# Substitutions in a minibinder directed at a CheY-like receiver domain

The target is the CheY chemotaxis protein, or a CheY-like receiver domain, of *Flavobacterium noncentrifugens*.

Target sequence: MVSHSLSCFNVLMTTVPTIFYTDDDEDDLFIFKEAARNILVRIEIFNLGDKLMFALHNPPPFPAIIFIDLNMPGISGYDYIEQIRSFALLENLPIVVLSTASDPVTIERCKKIGVNYYITKPTSMQLLTKSIEFALRIEWENFNPSLAQFHHKH

Starting sequence of the 64-residue minibinder: QPMTEAERKRAYRRMKRKLLLRHYREENRRGGPEAAKILAVLNAEDSPANDAAIDALMDEVENQ

All structures and outcomes described here are computed predictions, without experimental confirmation.

## 1. Positions 11, 14, 19 and 22

This mutant changes the binder's first helix: A to T at position 11, R to P at 14, L to A at 19 and R to P at 22. In the starting design, A11 and L19 rest on target F30 and I31, while R14 and R22 form salt bridges with target D27 and D28. The predicted outcome for engagement of the target is a loss, so the starting design remains the parent sequence, the best so far and the basis for the next mutant. No reliable pose emerges. The prolines remove positive charges and probably disrupt the helix, although no substitution is tested alone.

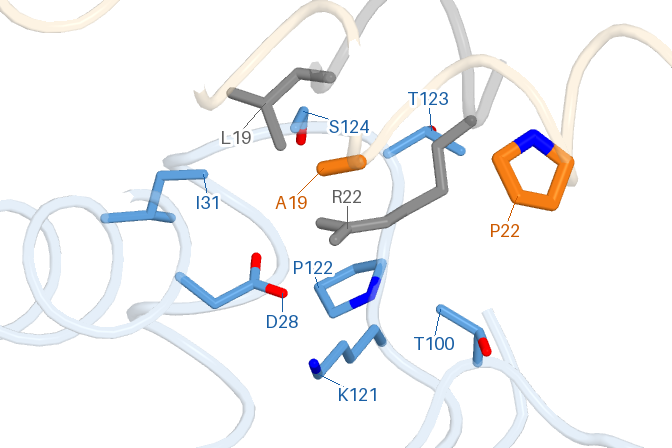
R to P at position 22 and L to A at 19 are overlaid on the parent pose near target D28, I31 and T123, with old side chains gray, new ones orange and target residues blue. Dashes in these pictures mark polar contacts in a single prediction; a bond that most other predictions lack is treated as absent in the text.

## 2. Positions 14 and 22

R to L at position 14 and R to H at 22 replace the partners of target D27 and D28. When introduced into this binder, they are predicted to impair binding. The complex cannot be modelled with confidence. Leucine is neutral and histidine mostly so, which makes lost charge pairing a plausible cause.

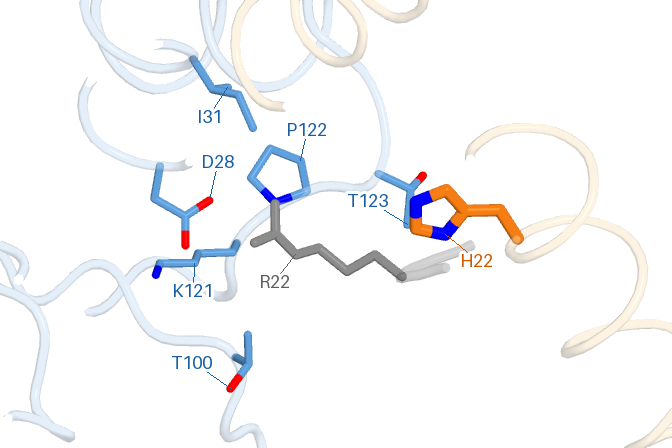
R to H at position 22 is overlaid on the parent pose near target D28, K121 and T123.

## 3. Positions 14 and 22

The same aspartate-binding arginines change through R to K at position 14 and R to S at 22. According to the prediction, this mutant binds worse than the parent sequence. Its placement is uncertain. Lysine keeps the charge, whereas serine is short and neutral, but either substitution could contribute.

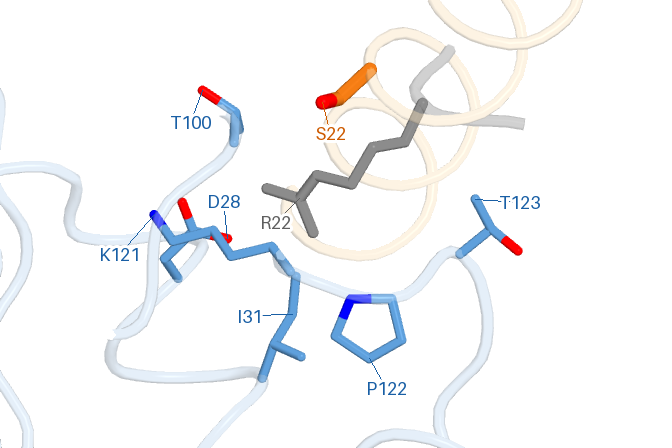
R to S at position 22 is superimposed on the parent pose beside target D28, K121 and T123.

## 4. Position 14

R to V at position 14 alters only the residue paired with target D27. The computed outcome for engagement is a loss. Although no dependable pose is available, the effect belongs to this position: valine cannot form a salt bridge, and its branching near the backbone probably suits the helix poorly.

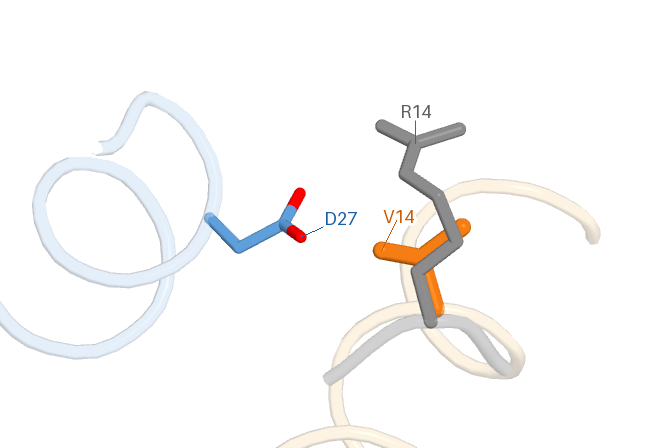
R to V at position 14 is shown beside target D27.

## 5. Positions 8, 11, 15 and 18

This mutant combines R to N at position 8, A to L at 11, M to F at 15 and K to Y at 18. In the parent, R8 grazes target E34, A11 meets target F30, and M15 lies against target F30, I31 and M125. K18 pairs with target D25 and touches D27 and I31. Together, the substitutions are expected to impair binding. The binder has no well-defined placement. Added bulk near target F30 and lost positive charge are both possible causes.

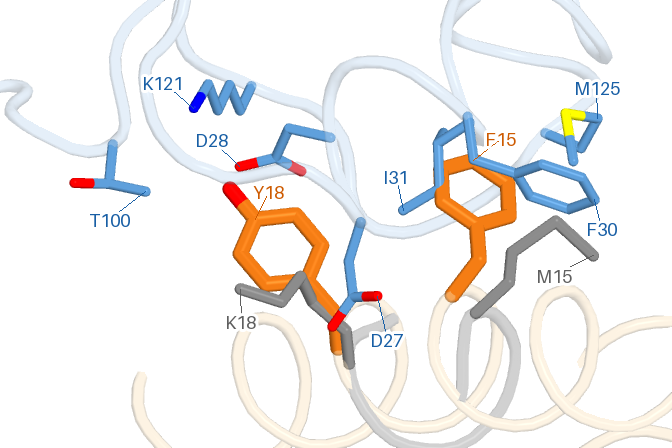
K to Y at position 18 and M to F at 15 are overlaid on the parent pose near target D27, F30, I31 and M125.

## 6. Position 15

M to A at position 15 shortens the side chain lying against target F30, I31 and M125. According to the prediction, this mutant binds far better than the parent sequence, and it becomes the new parent. A15 still touches target F30 and I31 but no longer reaches M125. Alanine favors helices, and its small methyl group probably lets the helix sit more comfortably on this hydrophobic surface.

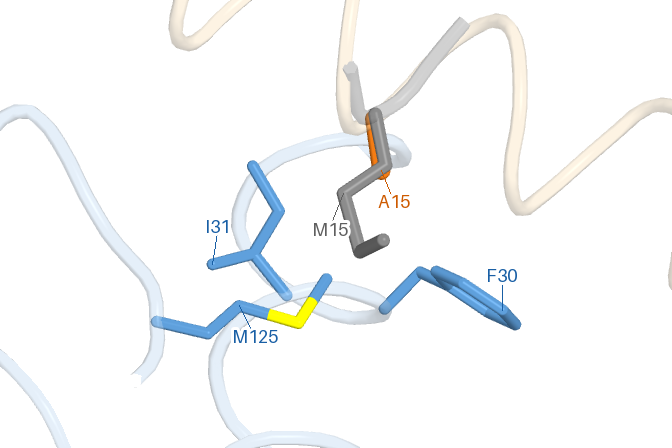
M to A at position 15 is shown with target F30, I31 and M125.

## 7. Positions 15 and 19

A to T at position 15 accompanies L to Q at 19. The parent's A15 contacts target F30 and I31, and its L19 now contacts target I31, T123, S124 and M125. The predicted outcome for engagement is a large loss. New contacts cannot be assigned reliably. Both substitutions bring polar groups to a largely hydrophobic patch, where burial may be costly.

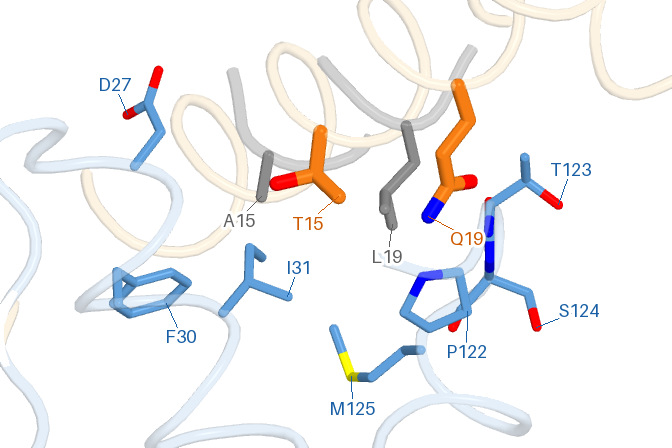
L to Q at position 19 and A to T at 15 appear with target F30, I31, T123 and M125.

## 8. Position 15

A to N at position 15 replaces the methyl group facing target F30 and I31. When introduced alone, it greatly impairs predicted binding. No convincing pose results. Asparagine is larger, more polar and less favorable in a helix than alanine, and each difference could matter here.

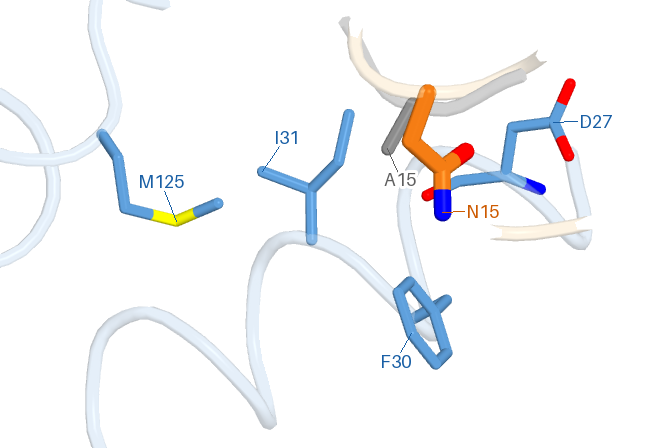
A to N at position 15 is shown among target D27, F30, I31 and M125.

## 9. Positions 8 and 15

R to K at position 8 is combined with A to Q at 15. In the current parent, R8 forms a salt bridge with target E34, and A15 sits on target F30 and I31. According to the prediction, the mutant binds far worse than the parent sequence. Its pose is unresolved. Crowding by glutamine would fit the other results at position 15, but a cost from the lysine cannot be excluded.

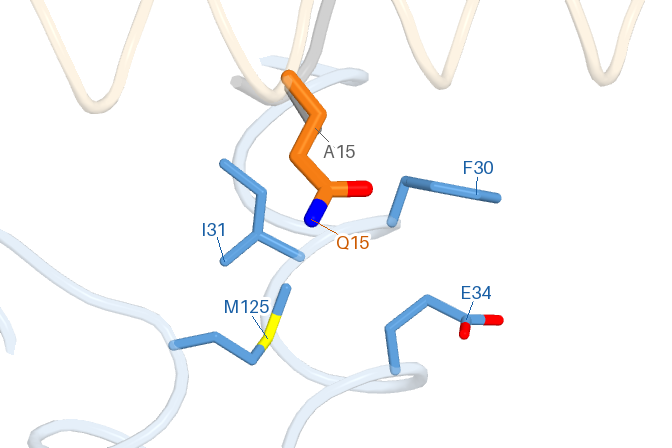
A to Q at position 15 appears beside target F30, I31, E34 and M125.

## 10. Position 12

Y to L at position 12 removes an aromatic ring touching target F30 and M125. The modelled outcome for engagement is essentially no change, and the parent sequence is retained. L12 contacts target F30, E34 and M125 in a shifted pose. Among other rearrangements, binder A15 trades target F30 for D27, binder K16 reaches target M125, and binder R8 approaches the like-charged target R37. The ring appears dispensable, perhaps because gains and losses balance.

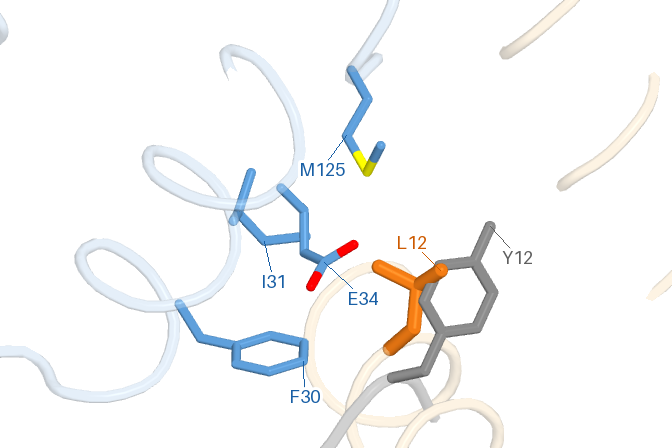
Y to L at position 12 is shown with target F30, I31, E34 and M125.

## 11. Positions 3 and 14

M to F at position 3 alters a loop residue resting on target F30, and R to K at 14 alters the partner of target D27. When introduced into this binder, the pair is predicted to impair binding severely. Yet F3 still touches target F30, and K14 lies against target D27 and keeps the salt bridge. The contacts do not explain the loss, and neither substitution can be singled out.

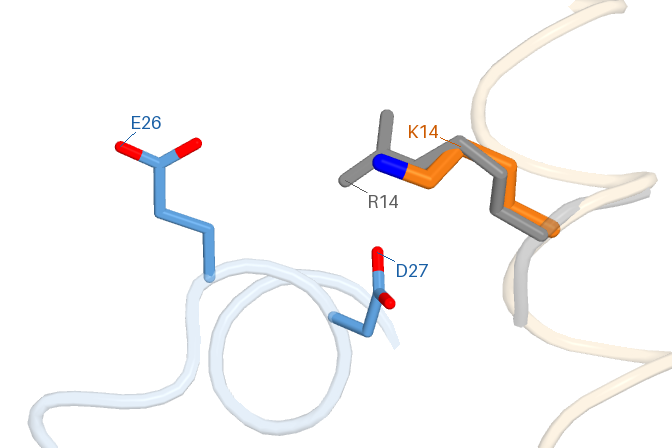
R to K at position 14 is shown beside target E26 and D27.

## 12. Positions 15, 22, 26 and 37

The substitutions are A to M at position 15, R to K at 22, E to Q at 26 and K to E at 37. The parent's A15 touches target F30 and I31. Its R22 pairs with target D28, lies along K121 and T123, and hydrogen-bonds to the P122 backbone, while binder E26 and K37 make no persistent contact. According to the prediction, the mutant binds far worse than the parent sequence. No trustworthy pose is obtained. Restoring methionine reverses a large gain and probably contributes, though the other substitutions may too.

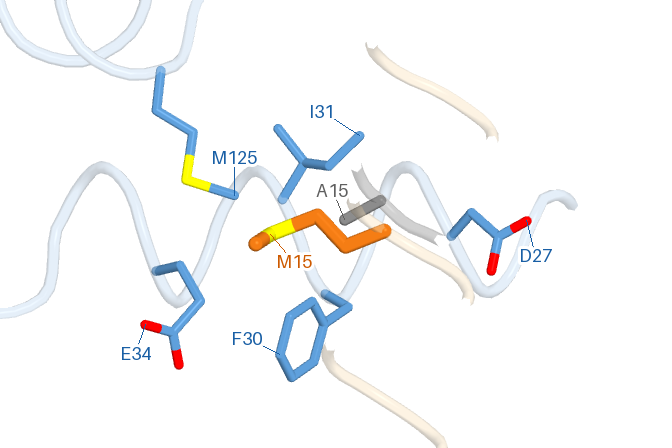
A to M at position 15 is laid onto the parent pose near target F30, I31 and M125.

## 13. Positions 12, 13, 23 and 49

Y to L at position 12 is combined with R to M at 13, H to Y at 23 and A to E at 49. In the parent, Y12 touches target F30 and M125, H23 touches target T123, and R13 and A49 lack steady partners on the target. The predicted outcome for engagement is an improvement, and all four substitutions enter the parent sequence. L12 keeps the contact with target F30, Y23 keeps that with target T123, and M13 and E49 remain unengaged. These contacts offer no clear explanation. Leucine at position 12 was neutral alone, so the gain probably involves at least one other substitution.

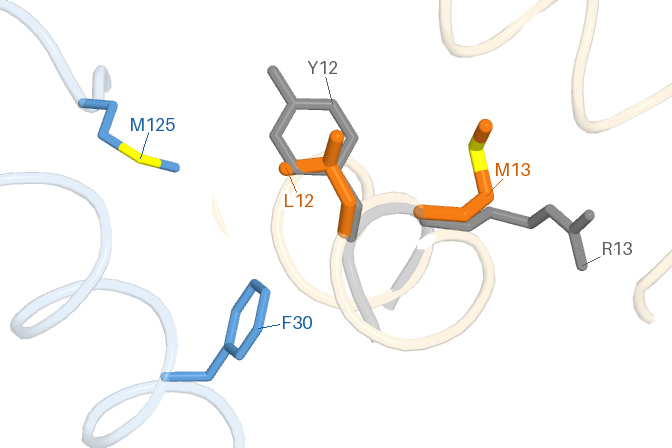
Y to L at position 12 and R to M at 13 are shown with target F30 and M125.

## 14. Positions 12 and 14

L to I at position 12 and R to H at 14 change the residues that meet target F30 and D27, respectively. When introduced together, they impair computed binding. I12 touches target F30 and E34, while H14 forms a hydrogen bond to target D27 in place of the salt bridge. Binder K18 gains a salt bridge to that aspartate and binder M58 reaches target S124, but binder M3 leaves target F30 and binder R8 nears the positive target R37. Losing the arginine is a plausible but unisolated cause.

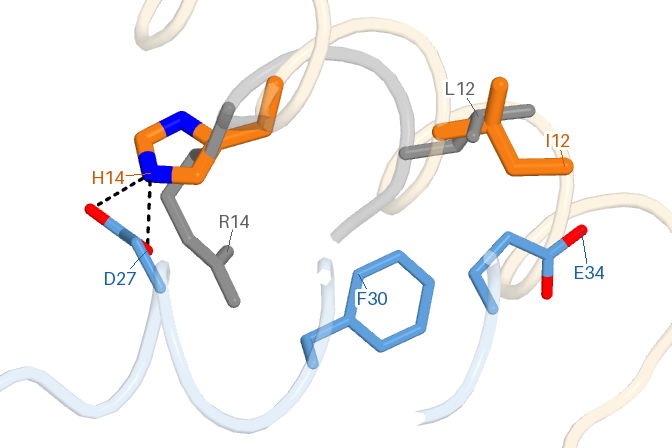
L to I at position 12 and R to H at 14 appear with target D27, F30 and E34.

## 15. Positions 5 and 58

E to P at position 5, near the start of the binder's first helix, accompanies M to F at 58, in its third helix. Neither original residue contacts the target consistently. According to the prediction, this mutant binds far better than the parent sequence, and both substitutions are carried forward. P5 makes no stable contact, and F58 only brushes target M125. However, binder E62 now lies against target S124 and M125 and hydrogen-bonds to the M125 backbone, while binder L19 loses target T123. Phenylalanine may reposition the third helix, and proline may stabilize the start of the first, but their contributions cannot be separated.

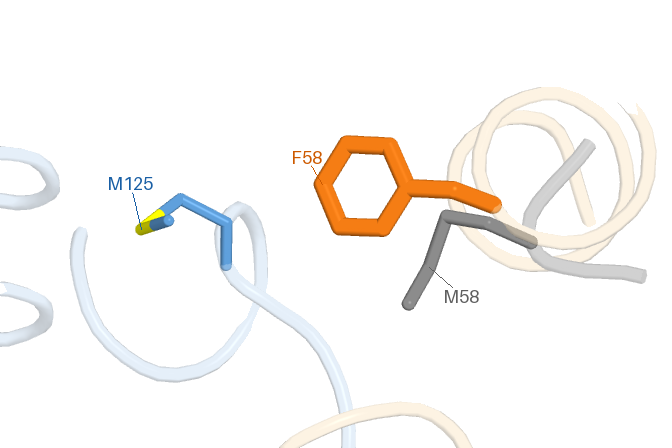
M to F at position 58 is shown beside target M125.

## 16. Position 22

R to K at position 22 changes the residue that pairs with target D28, lies along K121 and T123, and hydrogen-bonds to the P122 backbone. The expected outcome for engagement is a loss. K22 retains only its contact with target T123. Binder K18 also loses target I31, and binder L19 exchanges target S124 for T123. Charge alone seems insufficient: arginine's broad guanidinium group can donate hydrogen bonds in a geometry that lysine probably cannot match.

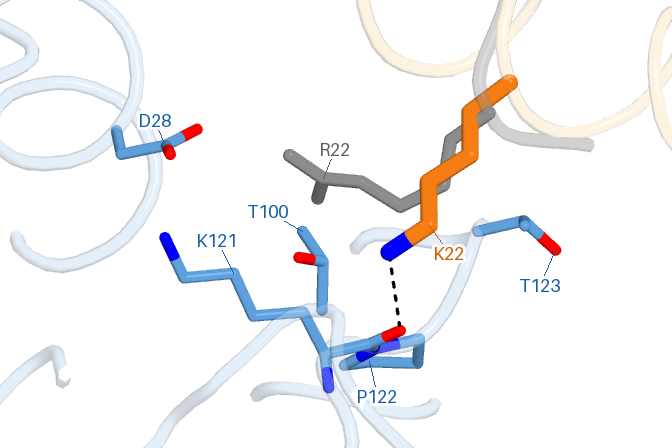
R to K at position 22 is shown with target D28, K121, P122 and T123.

## 17. Position 18

K to D at position 18 reverses the charge of a residue that pairs with target D25 and touches target D27, D28 and I31. When introduced into this binder, it is predicted to impair binding greatly. The mutant cannot be placed reliably. Aspartate cannot keep the salt bridge and is probably repelled by the target's acidic cluster.

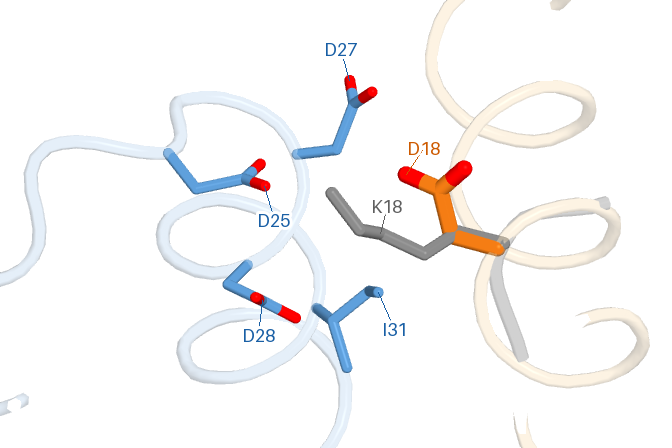
K to D at position 18 is overlaid on the parent pose near target D25, D27, D28 and I31.

## The resulting design and the target's preferences

Mutant 15 is the best design overall and is predicted to bind far better than the starting sequence. It carries E to P at position 5, Y to L at 12, R to M at 13, M to A at 15, H to Y at 23, A to E at 49 and M to F at 58.

Final sequence: QPMTPAERKRALMRAKRKLLLRYYREENRRGGPEAAKILAVLNAEDSPENDAAIDALFDEVENQ

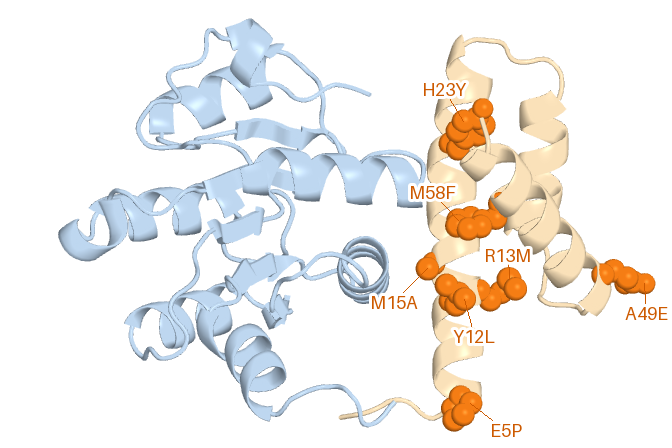
The whole final complex is shown with the target pale blue, the binder pale orange and side chains that differ from the start as orange spheres.

The predictions favor a binder helix that offers positive side chains to the target's acidic residues: R14 to target D27, K18 to D25 and R22 to D28. Single substitutions support each of these positions, and at position 22 arginine is preferred even to lysine. Binder R8 also pairs with target E34, although it is never tested alone.

Against target F30, I31 and M125, the predictions favor a nonpolar face centered on a small residue. Alanine at position 15 gives the only large gain traceable to one substitution. Binder M3, A11, L12 and L19 complete this face, and position 12 accepts tyrosine or leucine. At the edge, binder Y23 meets target T123, and binder E62 hydrogen-bonds to the backbone of target M125 and Q126, though the separate value of these contacts is unknown.

The predictions disfavor larger or polar residues at position 15, negative charge at 18 and replacement of the arginines at 14 and 22. Proline appears tolerated at the start of the binding helix, but general chemistry and one combined mutant argue against placing it in the middle.